# Editing a minibinder against a Woesebacteria phosphoribosyltransferase

## The starting design and how it sits

The target is a phosphoribosyltransferase from Candidatus Woesebacteria, possibly just one domain of it: MVPKIFNVKITKRYNPKKKRKFKITFTGDGIENKVEPSELKKVVDVIVSRIPLSIRKNSNYIVARDRPGIILAVALSLKLQKPLKVAYKYNLDLPVKISLFDPYIPDEPAYLYNIETPNSIMFIDDEILTGETASAAIKSLKNQNIVVKAFISYIECANFNARKKLKKLGTDLISYHTYELSGEEIEKIVKQ

The starting design is a 64-residue helical minibinder: DDDEEDKRTEQLFAAYHKFERNANQDDDDIKDKLKKSRYLMAEAILENDPSKFKEALAYLESLQ

Predicted starting complex, target first:
Amino acid sequence: MVPKIFNVKITKRYNPKKKRKFKITFTGDGIENKVEPSELKKVVDVIVSRIPLSIRKNSNYIVARDRPGIILAVALSLKLQKPLKVAYKYNLDLPVKISLFDPYIPDEPAYLYNIETPNSIMFIDDEILTGETASAAIKSLKNQNIVVKAFISYIECANFNARKKLKKLGTDLISYHTYELSGEEIEKIVKQ
Amino acid sequence: DDDEEDKRTEQLFAAYHKFERNANQDDDDIKDKLKKSRYLMAEAILENDPSKFKEALAYLESLQ
Repeated sequence: MVPKIFNVKITKRYNPKKKRKFKITFTGDGIENKVEPSELKKVVDVIVSRIPLSIRKNSNYIVARDRPGIILAVALSLKLQKPLKVAYKYNLDLPVKISLFDPYIPDEPAYLYNIETPNSIMFIDDEILTGETASAAIKSLKNQNIVVKAFISYIECANFNARKKLKKLGTDLISYHTYELSGEEIEKIVKQ
Repeated sequence: DDDEEDKRTEQLFAAYHKFERNANQDDDDIKDKLKKSRYLMAEAILENDPSKFKEALAYLESLQ
């Protein structure tokens, strides 16, 4: 029996580069379902409790990627009282452009503008699966003297060692839910 | 080996950023070159193939 993960949907989706037959979609973005304030607050409180104090203190602001992570990032910005910047997919003629490359979606980079360097941040997204998207963002920012102290996600897949991959880059992975896969099925939800 | 992959990726990103920063991005030819660069980098990274990293870097260096 596949365990249910709140605000997660599994869709069979062929990825020709990795021959992967599934996509896991965070559904807490307000499109399919309402974002309930009490559930969002619960998620935020849990995530904040998991952020090491030194990272919270020494990160100047938070960054979210367009699109599903923005809602979580706004809530975290308010709770942590830290400024928020969003990497939108709008390529604008603005100063200090940083392109956040996603190897799974090379057509649609996200862009950050007007970030002081050197700097330290926390990066917010809805999901981390293989860690390739997160790693590329971290390396793009590192190339610009911006250190990602923590990568914060609503859901994390344990099977691909993304946590170790990010730790090697100097980034702690903090997630609300962690799940494990058996083949194409979600087998277990692991609470942290 | 993981250190090698990270170094190759960082090399690609540095070359890409250098080209992007100095290019007139309203130019359709420049847009096409940036797009081709992104596809070459994506292929190299996802396959973790040293020959694909060399190909992507050579293309990016030819743009400088």

All structures and binding effects here are computed, and only experiments could confirm them.

Binder helix 1 runs along a helical face of the target. Its acidic D3, D6 and E10 form salt bridges with target lysines K168, K139 and K142. Farther along, binder F13 packs against target F101, A136, K139 and S140, while binder H17 and E20 hydrogen-bond to target Q144 and S99, respectively.

Binder helix 2 covers the target loop from F101 to P109, using R38, Y39, M41, A42, I45 and L46. Binder K35 forms a salt bridge with D107 in that loop.

Each step edits the current lead, the best design so far, and is compared with it. Edited positions always belong to the binder.

## Where helices 1 and 2 meet the target

Step 1 combines Y16→S and L46→E. With these edits, the binder is expected to bind much less tightly. In the lead, Y16 on helix 1 only grazes target S99, while L46 on helix 2 rests against target P103 and Y104. The variant has no reliable pose from which to read new contacts. A charged glutamate may suit those two rings poorly, and serine may leave a gap where tyrosine supported the binder's fold, but the effects cannot be separated. Neither edit is kept.

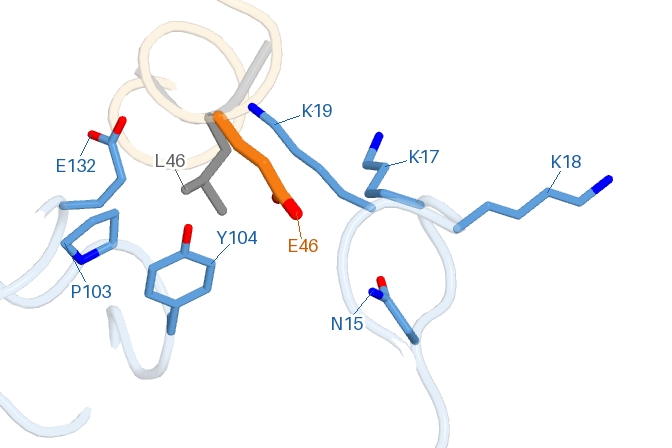
L46→E near target K19, P103, Y104 and E132, with the old side chain gray, the new one orange and target residues blue, as in all close-ups. In every panel, a dashed line is a polar contact in that particular model; the text goes by what most predictions agree on, which may be fewer bonds.

Step 2 makes F13→Y and A14→Y, both on helix 1. Here is what the pair does in the model: it lowers affinity. Y13 keeps the contacts with target F101, A136 and K139 but loses S140. Y14 packs against target N143, which alanine hardly reached, and binder D2 stops packing on target K168. The added hydroxyl at 13 may be unwelcome in a largely nonpolar spot, though the bulk at 14 could also be responsible. The starting design remains the lead.

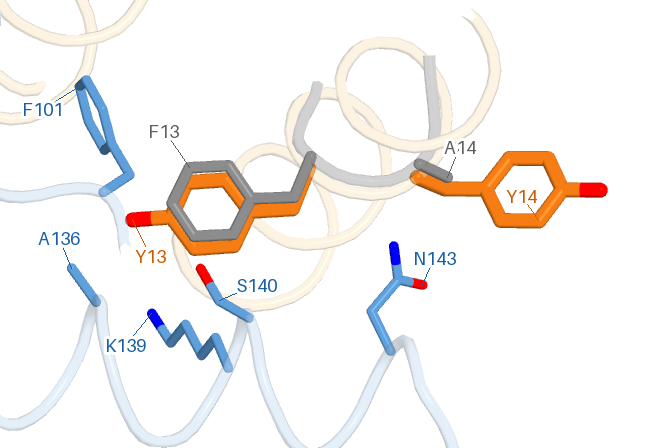
F13→Y and A14→Y beside target F101, A136, K139, S140 and N143.

Step 3 pairs D3→Q on helix 1 with I45→F on helix 2. Owing to these edits, the complex is predicted to weaken. Neutral Q3 gives up the salt bridge to target K168, although binder D2 forms one in its place. F45 keeps target P103 but trades F101 for E132 and A136. Either the rearranged charge pairing or the larger ring's move away from F101 could account for the decline. Both edits are dropped.

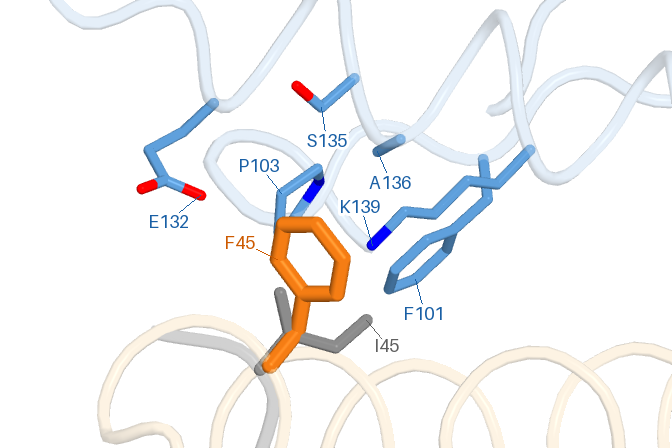
I45→F among target F101, P103, E132, A136 and K139.

Step 4 tries Y16→R and L46→R. With two arginines, the binder is expected to bind far less tightly. No dependable pose emerges to replace the light touch of Y16 on target S99 or the packing of L46 on target P103 and Y104. Position 46 has now carried both charges with similar results, which suggests a preference for a nonpolar side chain. Both variants also remove Y16, however, so that loss could explain them equally well. The lead is unchanged.

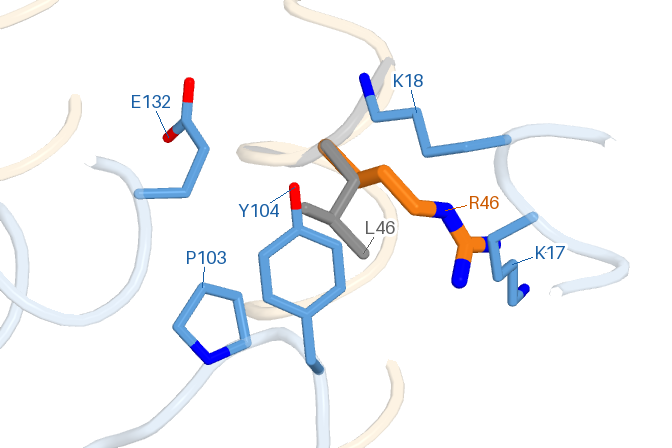
L46→R, laid onto the earlier design's pose, near target K17, K18, P103, Y104 and E132.

## Along helix 1 and away from the interface

Step 5 is the single edit A14→E. Its computed effect is to leave affinity about the same. Glutamate, like alanine, only brushes target N143. Elsewhere, binder H17 gains packing and a hydrogen bond with target S140, D2 loses its contacts with target K168, and E5 no longer sits close to target E132. Position 14 appears peripheral enough to accept a charge without benefiting from it. The edit is not carried forward.

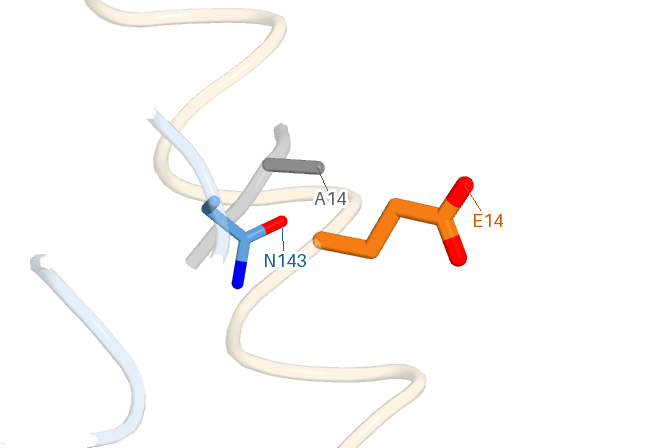
A14→E next to target N143.

Step 6 combines E5→H on helix 1 with S51→A on helix 3. Owing to this pair, the modelled complex strengthens. E5 placed a negative charge near target E132, whereas the mostly neutral H5 lightly touches target E132 and K139. Position 51 has no stable target contact before or after. Binder H17 gains packing and a hydrogen bond with target S140, while D2 and D6 lose their links to target K168.

Relief of charge repulsion is a plausible reason, and alanine may also stabilize helix 3. Neither edit is tested alone, and step 5 showed similar shifts around E132 and S140 without a gain, so the explanation is tentative. This variant becomes the current lead.

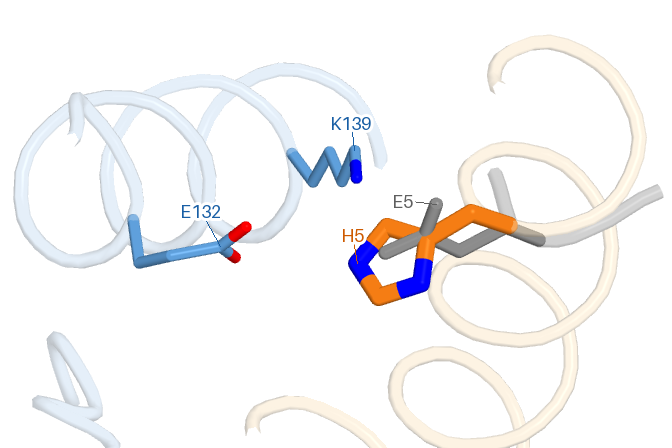
E5→H beside target E132 and K139.

Step 7 makes I30→V on helix 2. With this edit, the binder is expected to bind about as tightly as the lead. Neither side chain makes a lasting contact with the target, and the binder seems to tolerate having one methyl group fewer here. The lead keeps I30.

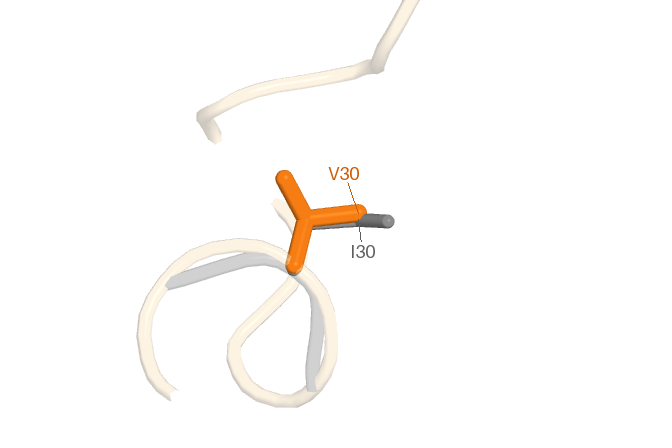
I30→V, with no target residue close enough to be drawn.

Step 8 repeats I30→V and adds K7→A on helix 1. The prediction for this pair is essentially unchanged affinity. Neither position engages the target steadily, before or after. Binder D6 recovers its salt bridge to target K168, evidently to little effect. Neither edit is adopted.

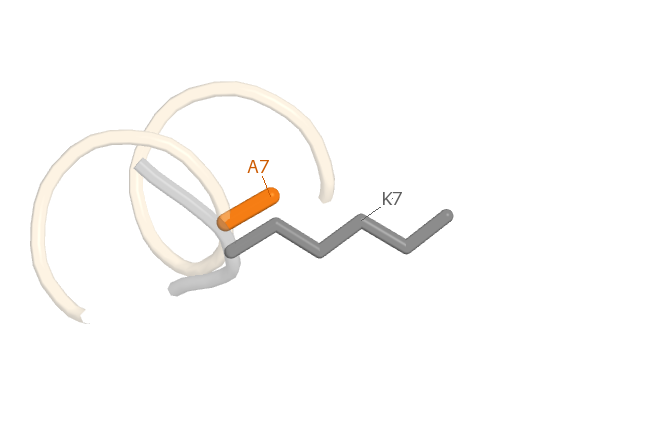
K7→A, with no target residue near enough to show.

Step 9 lengthens an acidic side chain at the start of helix 1, D2→E. After this edit, the complex is predicted to hold much as before. D2 scarcely touched target K168, while E2 makes a backbone hydrogen bond with it, and binder D6 again pairs with that lysine. Such contacts may be worth little at an exposed helix end, where water competes for them. The lead stays as it is.

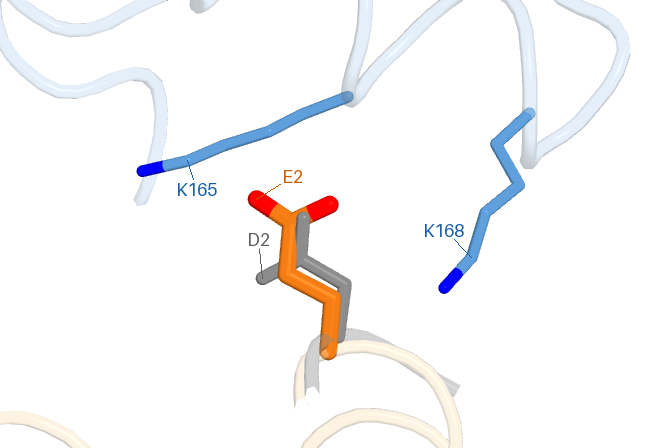
D2→E near target K165 and K168.

## Charged contacts and the target's proline-rich loop

Step 10 joins E10→W on helix 1 with K35→A on helix 2. With these edits, the binder is expected to bind much less tightly. W10 spreads over target K139, K142, N143 and L169, but cannot make glutamate's salt bridge to K142. A35 gives up the salt bridge to target D107, and binder Y39 loses its hydrogen bond to the same residue. Binder D26 also ends up near the like-charged target D93. Broader packing apparently fails to make up for the lost polar contacts, though each edit's share is unknown. Both are discarded.

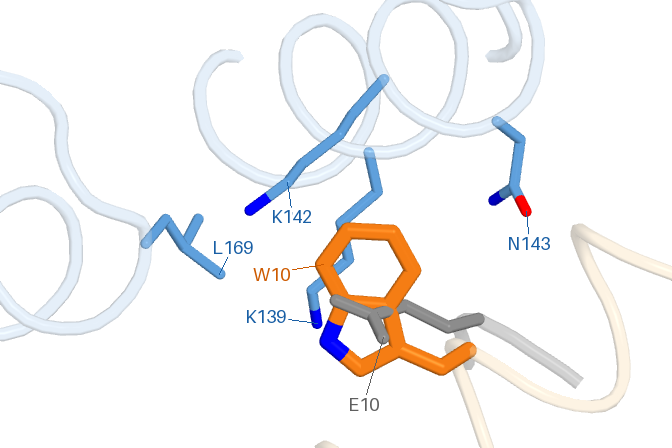
E10→W against target K139, K142, N143 and L169.

Step 11 makes R21→K on helix 1 and R38→M on helix 2. In the model, this pair lowers affinity sharply. R21 was only in glancing contact with target N143 and Q144. R38 lay against target F101, P106 and P109 and hydrogen-bonded to the backbone of P106. The variant cannot be placed with confidence. Methionine has no equivalent hydrogen-bond donor, making it the likelier cause, but the edit at 21 cannot be excluded. The lead retains both arginines.

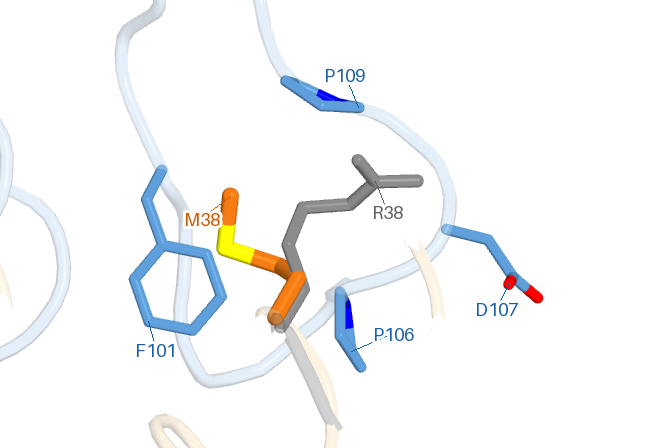
R38→M, laid onto the earlier design's pose, by target F101, P106, D107 and P109.

Step 12 combines H17→I on helix 1 with R38→W. Owing to these edits, the complex is predicted to weaken greatly. H17 packed against target S140 and N143 and hydrogen-bonded to S140, whereas I17 only packs, against N143 and Q144. W38 covers target F101, P106, D107 and P109 but lacks the bond to the P106 backbone. Binder K35 also loses its salt bridge to target D107, while Q25 gains a hydrogen bond to target N91. Together with step 11, this suggests that packing alone cannot replace arginine at 38, although both steps include a second edit. The variant is set aside.

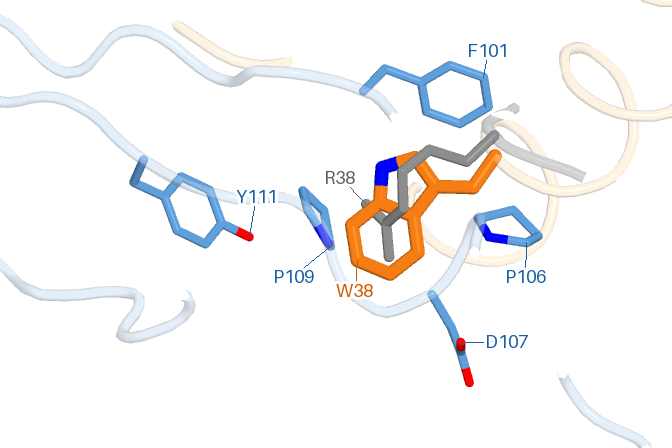
R38→W with target F101, P106, D107, P109 and Y111.

Step 13 pairs Y16→F with K35→E. With these edits, the binder is expected to bind less tightly. F16 skims target S99 just as tyrosine did. E35 loses the salt bridge to target D107, and the hydrogen bonds from binder Y39 to D107 and from H17 to target S140 also disappear. Gains by binder Q25 at target N91 and I45 at target F101 do not appear to compensate. Reversing the charge that faced an aspartate is the more obvious suspect, but the missing hydroxyl at 16 may contribute. Neither edit is kept.

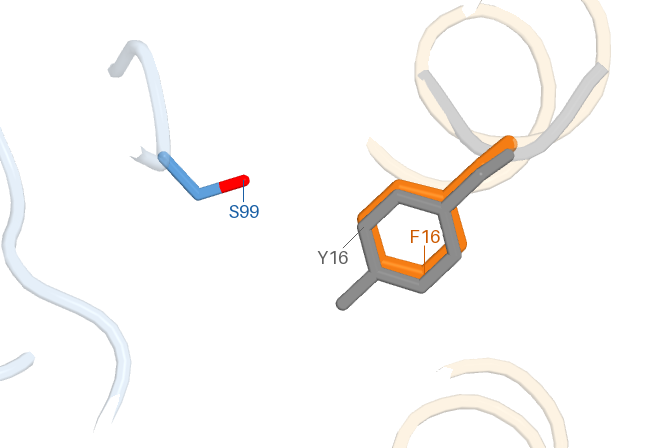
Y16→F beside target S99.

## Helix 1 against the target's strand and helix

Step 14 is E20→K alone. Its computed effect is a large drop in affinity. E20 hydrogen-bonds to S99 on a target strand, while the lysine variant yields no trustworthy pose. Lysine cannot accept a hydrogen bond as a carboxylate does, and it would probably bring a positive charge close to target K97. Here the loss traces to a single position, and E20 stays.

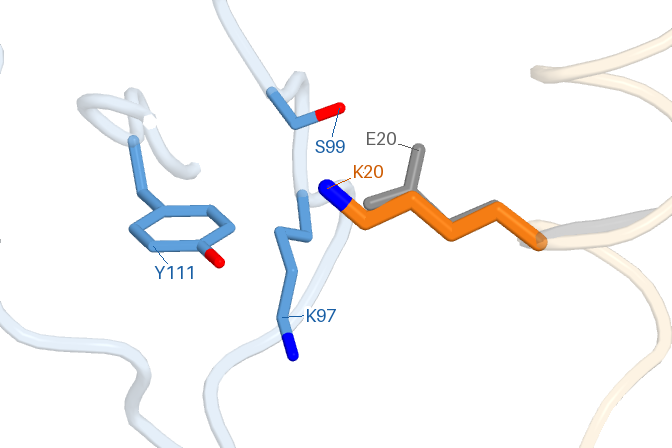
E20→K, laid onto the earlier design's pose, near target K97, S99 and Y111.

Step 15 is F13→L. Owing to this edit, the complex is predicted to strengthen. Leucine keeps the packing against target F101, A136 and K139 and lets go of S140. Binder Q25 gains a hydrogen bond to target N91, and H17 stops packing on target N143. Tyrosine in step 2 touched the same three residues as leucine, so the contacts alone do not explain the gain. A smaller, flexible, nonpolar side chain may simply fit this space better than a ring. The edit joins the lead.

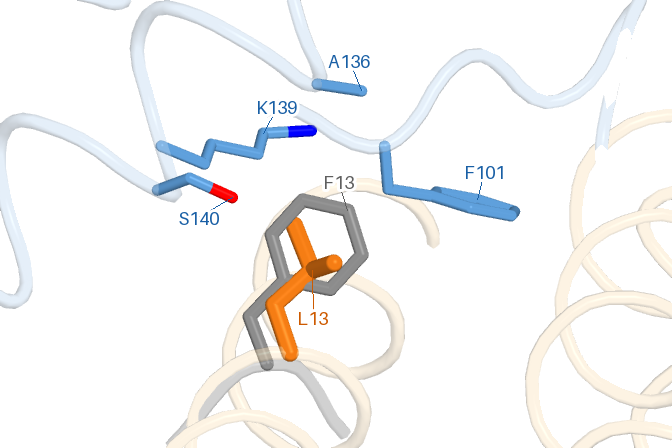
F13→L among target F101, A136, K139 and S140.

## The resulting complex

The best design overall carries E5→H, F13→L and S51→A: DDDEHDKRTEQLLAAYHKFERNANQDDDDIKDKLKKSRYLMAEAILENDPAKFKEALAYLESLQ

Its interface is modelled with confidence, and it is predicted to bind far better than the starting design.

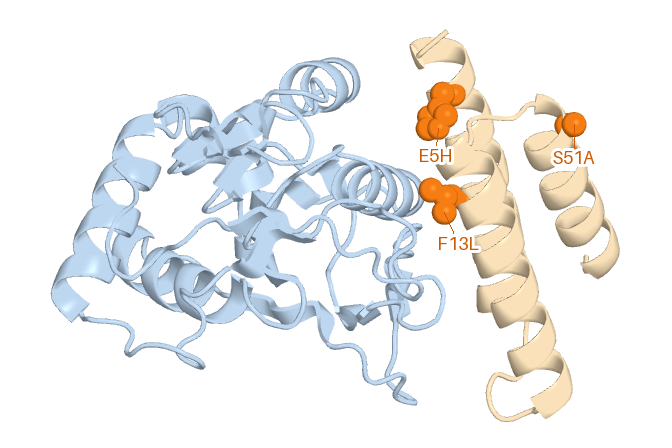
The whole final complex, with the target pale blue, the binder pale orange and the side chains that differ from the start as orange spheres.

## What this target wants from a binder

The predictions favor a compact nonpolar center. Binder L13, M41, A42, I45 and L46 cover target F101, P103, Y104, P106 and A136, and leucine is preferred to phenylalanine at 13. Designs with tyrosine at 13, phenylalanine at 45 or a charge at 46 fare worse, as do those replacing Y16, though always alongside another edit.

Around that center, the predictions favor matched polar partners. The clearest case is binder E20 facing target S99, where lysine should be avoided. Paired edits also support keeping binder R38 on the backbone of target P106, K35 by target D107, H17 by target S140, and E10 and D3 by target K142 and K168. Tryptophans at 10 and 38 touch more of the target but lose specific bonds, and both appear in much poorer designs.

At the edges, the predictions tentatively favor histidine over an acid at binder position 5, near target E132, together with alanine at 51. The edits tried at binder positions 2, 7 and 30, and glutamate at 14, make little predicted difference.